User: The target is a DUF1798 family protein: MKKLEERIVYYSKQLLLYNDECLNRFMNGMKKEDVLFFEQVKPEFEAITEVARKWKEEAVNWVKEKKPKYIHELQIDSTIQNIEQIILQSFYKDTNKQRFTNLHHSVQYVLDSIISETEKSNKVNF

The starting nanobody, numbered sequentially along its chain: QVQLQESGGGLVQAGGSLRLSCAASGSTFPFSRAGWYRQAPGKQREFVAISRKVFDKYAGSVKGRFTISRDNAKNTVYLQMNSLEPEDTAVYYCNVLDGNGGYWGQGTQVTVSA

Predicted starting complex, target first:
Amino acid sequence: MKKLEERIVYYSKQLLLYNDECLNRFMNGMKKEDVLFFEQVKPEFEAITEVARKWKEEAVNWVKEKKPKYIHELQIDSTIQNIEQIILQSFYKDTNKQRFTNLHHSVQYVLDSIISETEKSNKVNF
Amino acid sequence: QVQLQESGGGLVQAGGSLRLSCAASGSTFPFSRAGWYRQAPGKQREFVAISRKVFDKYAGSVKGRFTISRDNAKNTVYLQMNSLEPEDTAVYYCNVLDGNGGYWGQGTQVTVSA
């Protein structure tokens, strides 16, 4: 269905860009202030997880309908968990660089794969 | 370790054009994402343009006037800025992701006079 593919690509692109910003923040982050949680962390976490919730709904349907070779329903669930960790760790940095970048790569792989699989099948005009 | 060097900024009259360049040095090739951000005095840094392999994205205020591009052979990212307006006055920063890190240049000043 073209509308399904348009929605999943839209949300996947949004999350992919958020994942990019989180990598930028982790590598180039400024000092944290306790007051920044309510002004920065909480609003961003809530906004991104709302997009992730909508993405999950579309992604589950897309996996069931298209049955892609390399993307499975378990990866959809793990991607949601990884996005939440990426947001939090980009601010607090309780993990080392290697662990953060592995998490970032895992999210990027799933999102890039969905976008690429959909673009191959559609040749969508923008 | 990736090092970014921006160039091409300067003073230009409204309606004019500039081309910004961002040359990368180090072991990164190709970039997973390249982008341009800008910061006007007293304002927060804001997104201008992003280029990824499958799609580009522009801020609404620059869409149709600015074009991001890259030359992978030269490890260089460009921002072609046409129909410049005084509101485009800012320090422009190059940002590059190679999947394992995020890197910023020192910025280049763009000033658009009425």

Model: Every structure and effect on binding described here is computed rather than measured.

User: Would L97I+G102P make the binder better?

Model: Probably not; it looks far worse. In the binder's CDR3, L97 rests against target D20 and L23, and the G102 backbone hydrogen-bonds to target N28. The mutant has no reliable pose, and neither mutation can be blamed individually.

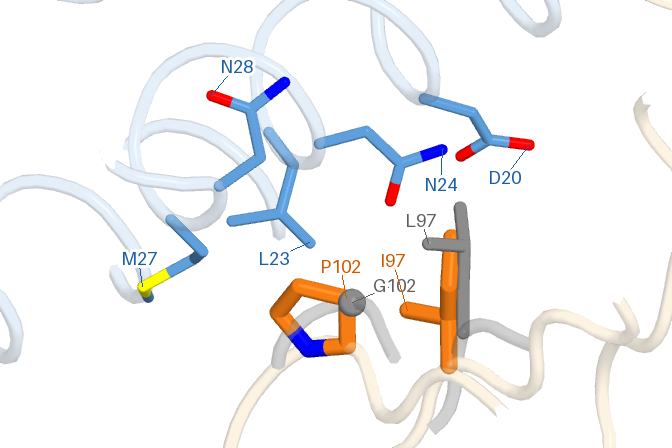
L97I+G102P near target D20, L23 and N28, with old side chains gray, new ones orange and target residues blue. These views use one predicted model apiece and draw its polar contacts as dashes; the text counts only contacts that most of the models share.

User: Does L97I+G99A+N100D weaken binding?

Model: Yes, predicted binding falls sharply. Binder G99 only grazes target T101, and N100 brushes target M27, K97 and T101. These light CDR3 contacts don't explain why the mutant cannot be placed confidently.

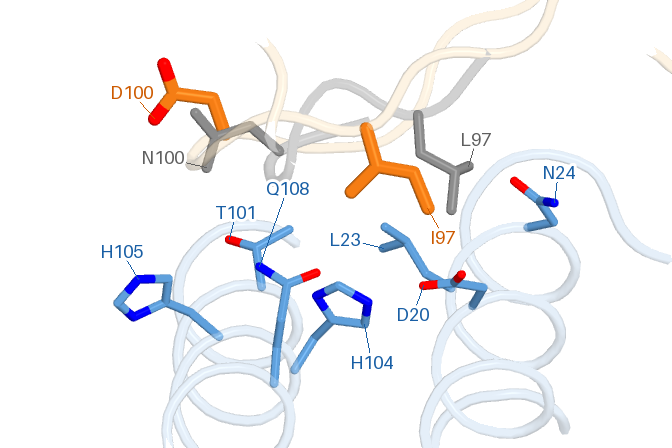
L97I and N100D beside target D20, L23 and T101.

User: Is V54Y+L97I expected to keep, gain or lose binding?

Model: It is likely to gain binding, and becomes the current lead. In CDR2, V54 touches target I115, while the larger Y54 also lies against target S116 and hydrogen-bonds to it. Binder I97 keeps leucine's partners, target D20 and L23. The added contacts suggest that tyrosine helps, though neither mutation is tested alone.

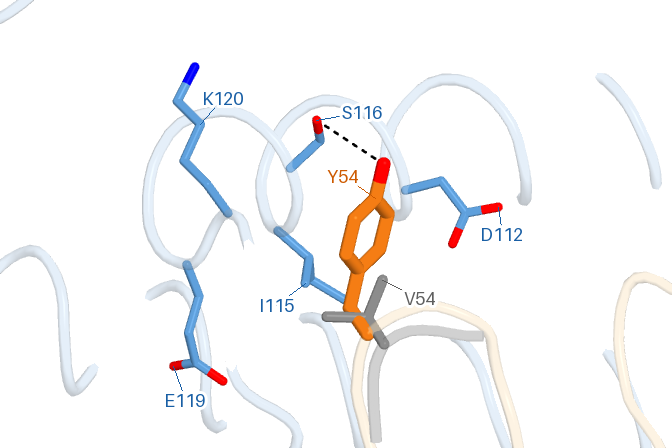
V54Y beside target D112, I115 and S116.

User: Does G101Q leave the current lead's affinity intact?

Model: No, predicted affinity drops. Binder G101 skims target L23 and M27, whereas glutamine reaches target K97 and hydrogen-bonds to it. The new bond may not repay the loss of glycine's backbone freedom.

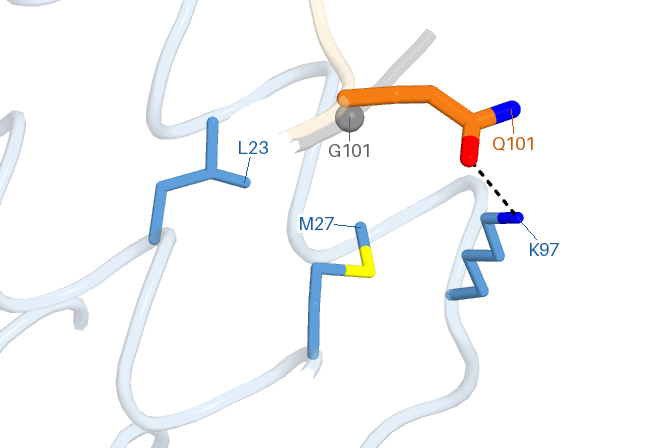
G101Q with target L23, M27 and K97.

User: Would S51G+F55L+G101P make the binder better?

Model: Probably not; it looks much worse, with no dependable pose. Binder S51 has no lasting target contact, F55 lies against target K13, L16 and L17, and G101 makes only light contact. Losing the aromatic ring or changing either loop's flexibility could be responsible.

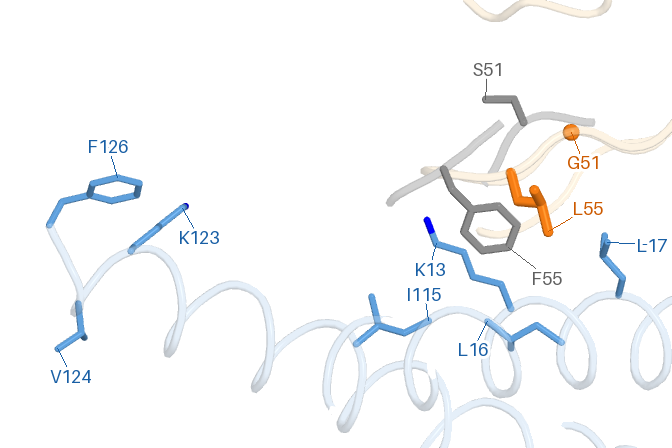
S51G and F55L with target K13, L16, L17 and I115.

User: Does R33H+I50F+Y54T weaken binding?

Model: Yes, greatly, according to the prediction. In CDR1, R33 forms salt bridges with target D20 and E21. Binder I50 touches target L17, and Y54 meets target I115 and S116. All three contact points change together and no convincing pose emerges, so the cause stays open.

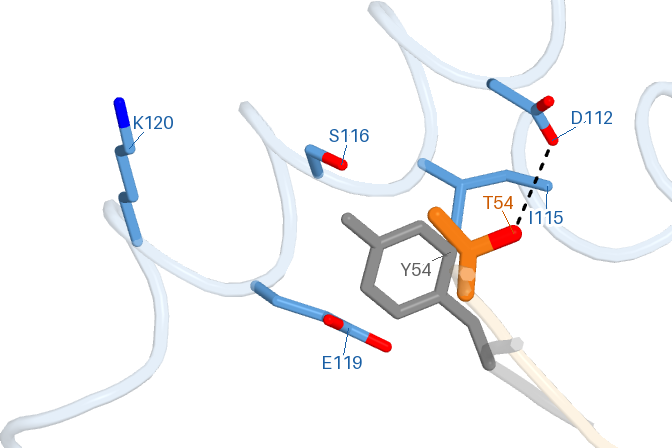
Y54T beside target I115 and S116.

User: Should F55L alone keep, gain or lose binding?

Model: It is likely to lose a great deal. The binder's F55 ring covers target K13, L16 and L17, and the mutant has no trustworthy pose. In this background, the smaller leucine may fill that largely nonpolar patch too poorly.

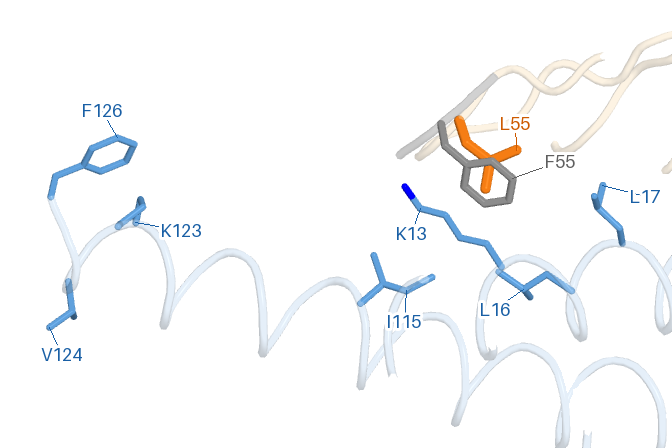
F55L beside target K13, L16 and L17.

User: Does R33S leave affinity intact?

Model: Predicted affinity actually increases, so R33S joins V54Y+L97I in the current lead. Arginine's salt bridges to target D20 and E21 give way to a serine hydrogen bond with D20, and binder Y37 loses its hydrogen bond to E21. These contacts don't explain the gain; perhaps a small side chain sits here with less crowding.

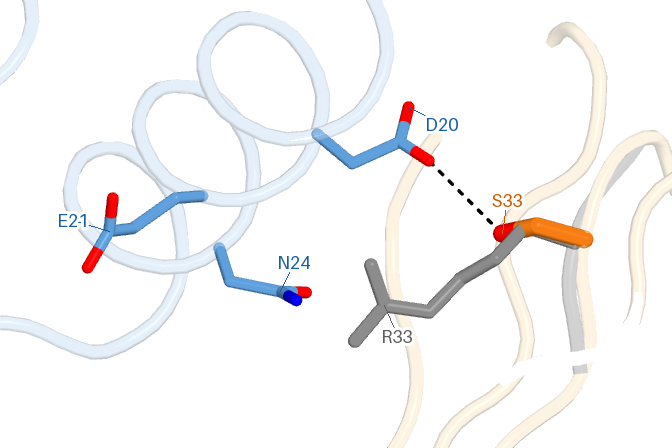
R33S with target D20, E21 and N24.

User: Would G102D make the binder better?

Model: Probably not; it looks far worse and cannot be placed reliably. In the current lead, G102 lightly touches target L23, N24, M27 and N28. Aspartate adds bulk and charge, with no positive partner among those residues, which may be costly.

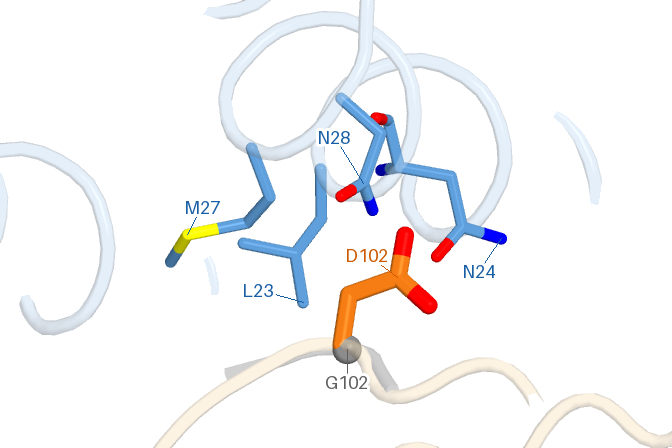
G102D laid onto the earlier design's pose, near target L23, N24, M27 and N28.

User: Does F55Y+N95H+G99S weaken binding?

Model: Yes, modelled binding is much weaker. Binder F55 now sits against target K13, L16 and I115, N95 hydrogen-bonds to target N24, and G99 grazes target T101. Burying a hydroxyl or disturbing the N24 bond could hurt, but the mutant offers no firm pose to tell.

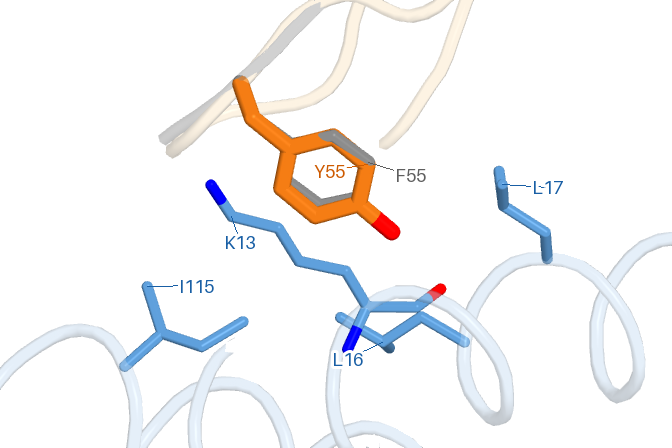
F55Y laid onto the earlier design's pose, near target K13, L16 and I115.

User: Is G102P by itself expected to keep, gain or lose binding?

Model: It is likely to lose binding heavily. Proline settles against target L23 and M27, which glycine only brushes, so closer contact isn't enough. Since aspartate also fares badly, this position may need glycine's small size or backbone flexibility.

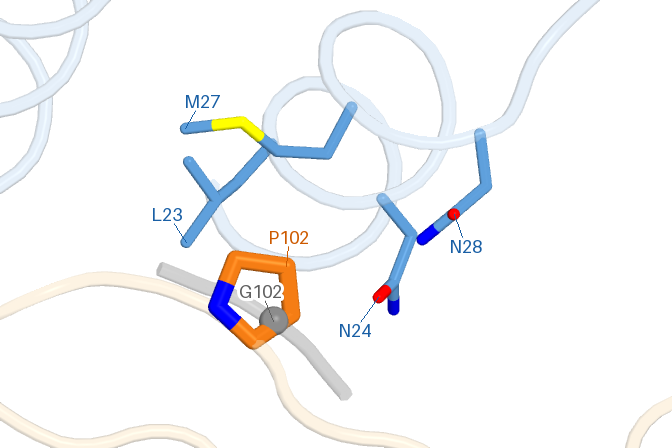
G102P with target L23, N24, M27 and N28.

User: Does F55L+K57D+N100H leave affinity intact?

Model: Computed affinity rises, and all three mutations enter the current lead. In CDR2, K57 touches target L17, whereas D57 forms a salt bridge with target K13. Binder L55 keeps target K13 and I115 but loses L16, and H100 stays as peripheral as asparagine.

Elsewhere, binder F47 replaces I50 against target L17. Binder R52 trades its hydrogen bond with target Q108 for one with the L16 backbone, and S33 loses its bond to target D20. The new charge pair may explain why F55L is now tolerated, but it isn't tested separately, and R33S is also present this time.

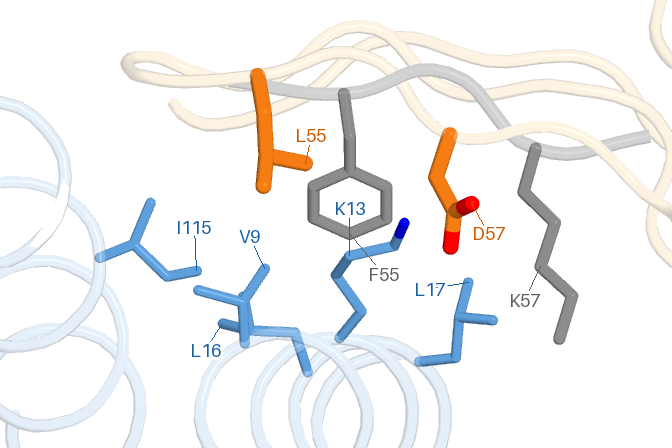
F55L and K57D with target K13, L16, L17 and I115.

User: Would Y54N+I97L make the binder better?

Model: Probably not; it looks much worse, without a credible pose. Binder Y54 now rests on target D112 and S116, and I97 on target D20 and L23. Asparagine may be too short to replace the ring, though the return to leucine could also matter.

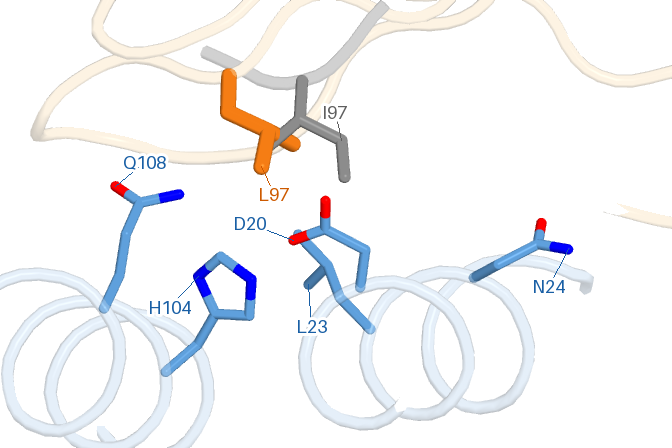
I97L beside target D20, L23 and N24.

User: Does H100F weaken binding?

Model: Yes, a large loss is predicted, and the pose becomes uncertain. Binder H100 only skims target M27, K97 and T101, so the contacts give no clear reason. Asparagine and histidine both appear in leads, hinting that a polar side chain suits this spot.

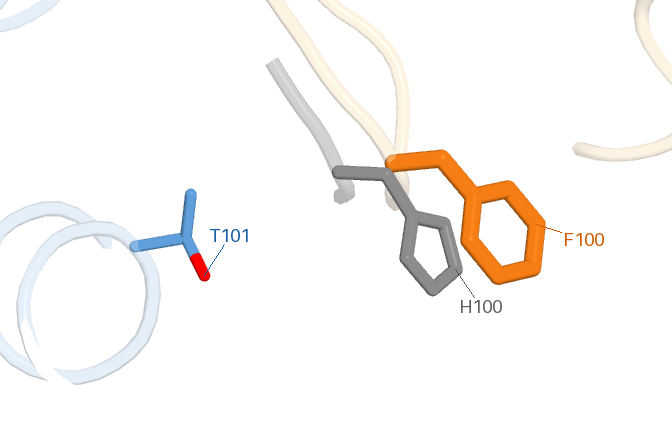
H100F laid onto the earlier design's pose, near target T101.

User: Should I97M keep, gain or lose binding?

Model: It is likely to lose much of its binding. Binder I97 fits against target D20 and L23, while the methionine mutant has no reliable placement. A compact, branched side chain may suit this space better than a long, flexible one.

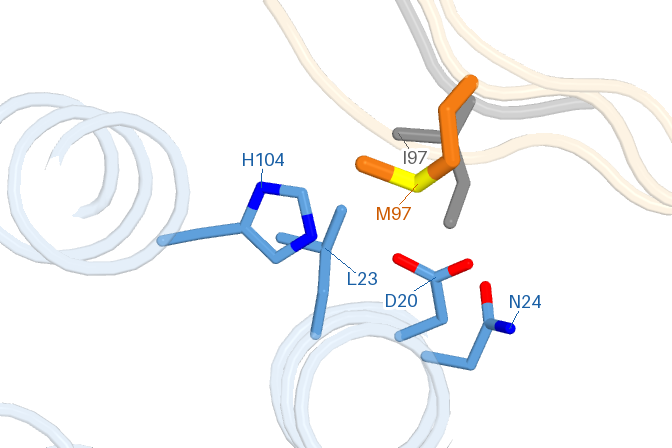
I97M laid onto the earlier design's pose, near target D20 and L23.

User: Does G101Y leave affinity intact?

Model: No, expected affinity drops steeply. Binder G101 scarcely meets target L23 and M27, and tyrosine yields no dependable pose. Together with the glutamine result, this suggests that the loop needs flexibility or has little room here.

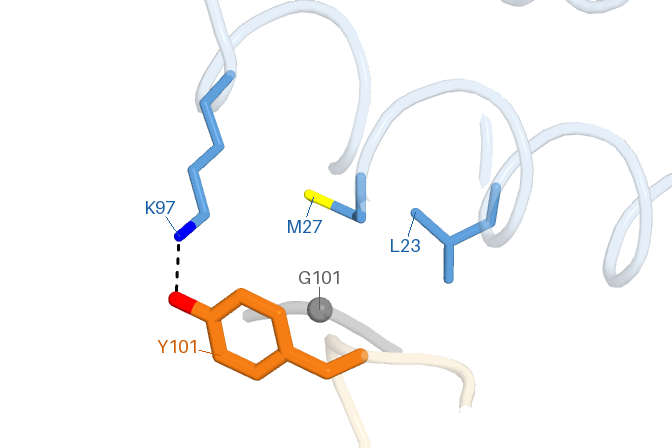
G101Y with target L23, M27 and K97.

User: Which design is best overall?

Model: The one carrying R33S+V54Y+F55L+K57D+L97I+N100H, which has a confidently modelled interface and is predicted to bind far better than the start: QVQLQESGGGLVQAGGSLRLSCAASGSTFPFSSAGWYRQAPGKQREFVAISRKYLDDYAGSVKGRFTISRDNAKNTVYLQMNSLEPEDTAVYYCNVIDGHGGYWGQGTQVTVSA

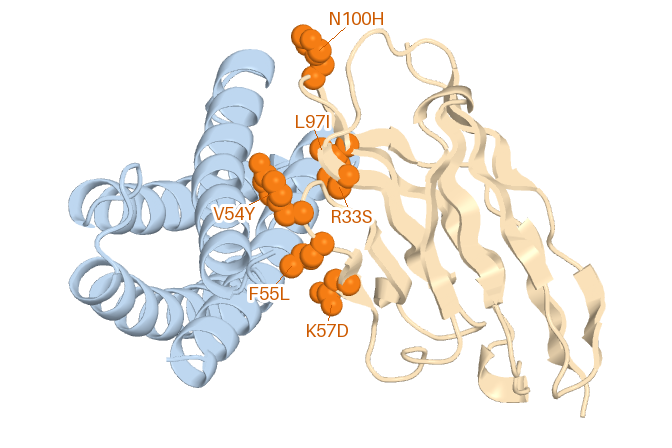
The final complex, with the target pale blue, the binder pale orange and side chains that differ from the start as orange spheres.

User: What does this target want from a binder?

Model: The predictions favor a CDR2 that matches the charges on the target's helices, with positive R52 opposite target D20 and negative D57 opposite target K13. Around these pairs they favor aromatic or nonpolar side chains: Y54 on target D112 and S116, L55 on target K13 and I115, and framework F47 on target L17. Leucine at 55 is favored only in the design that also has S33, D57 and H100.

In CDR3, they favor branched I97 against target D20 and L23, with hydrogen bonds from N95 to target N24 and from the G102 backbone to target N28. Framework W104 lies against those same two asparagines. In CDR1, S32 hydrogen-bonds to target Q108, and serine is preferred to arginine at 33.

They argue against replacing binder G101 or G102, even when that adds contacts, and against methionine at 97 or phenylalanine at 100.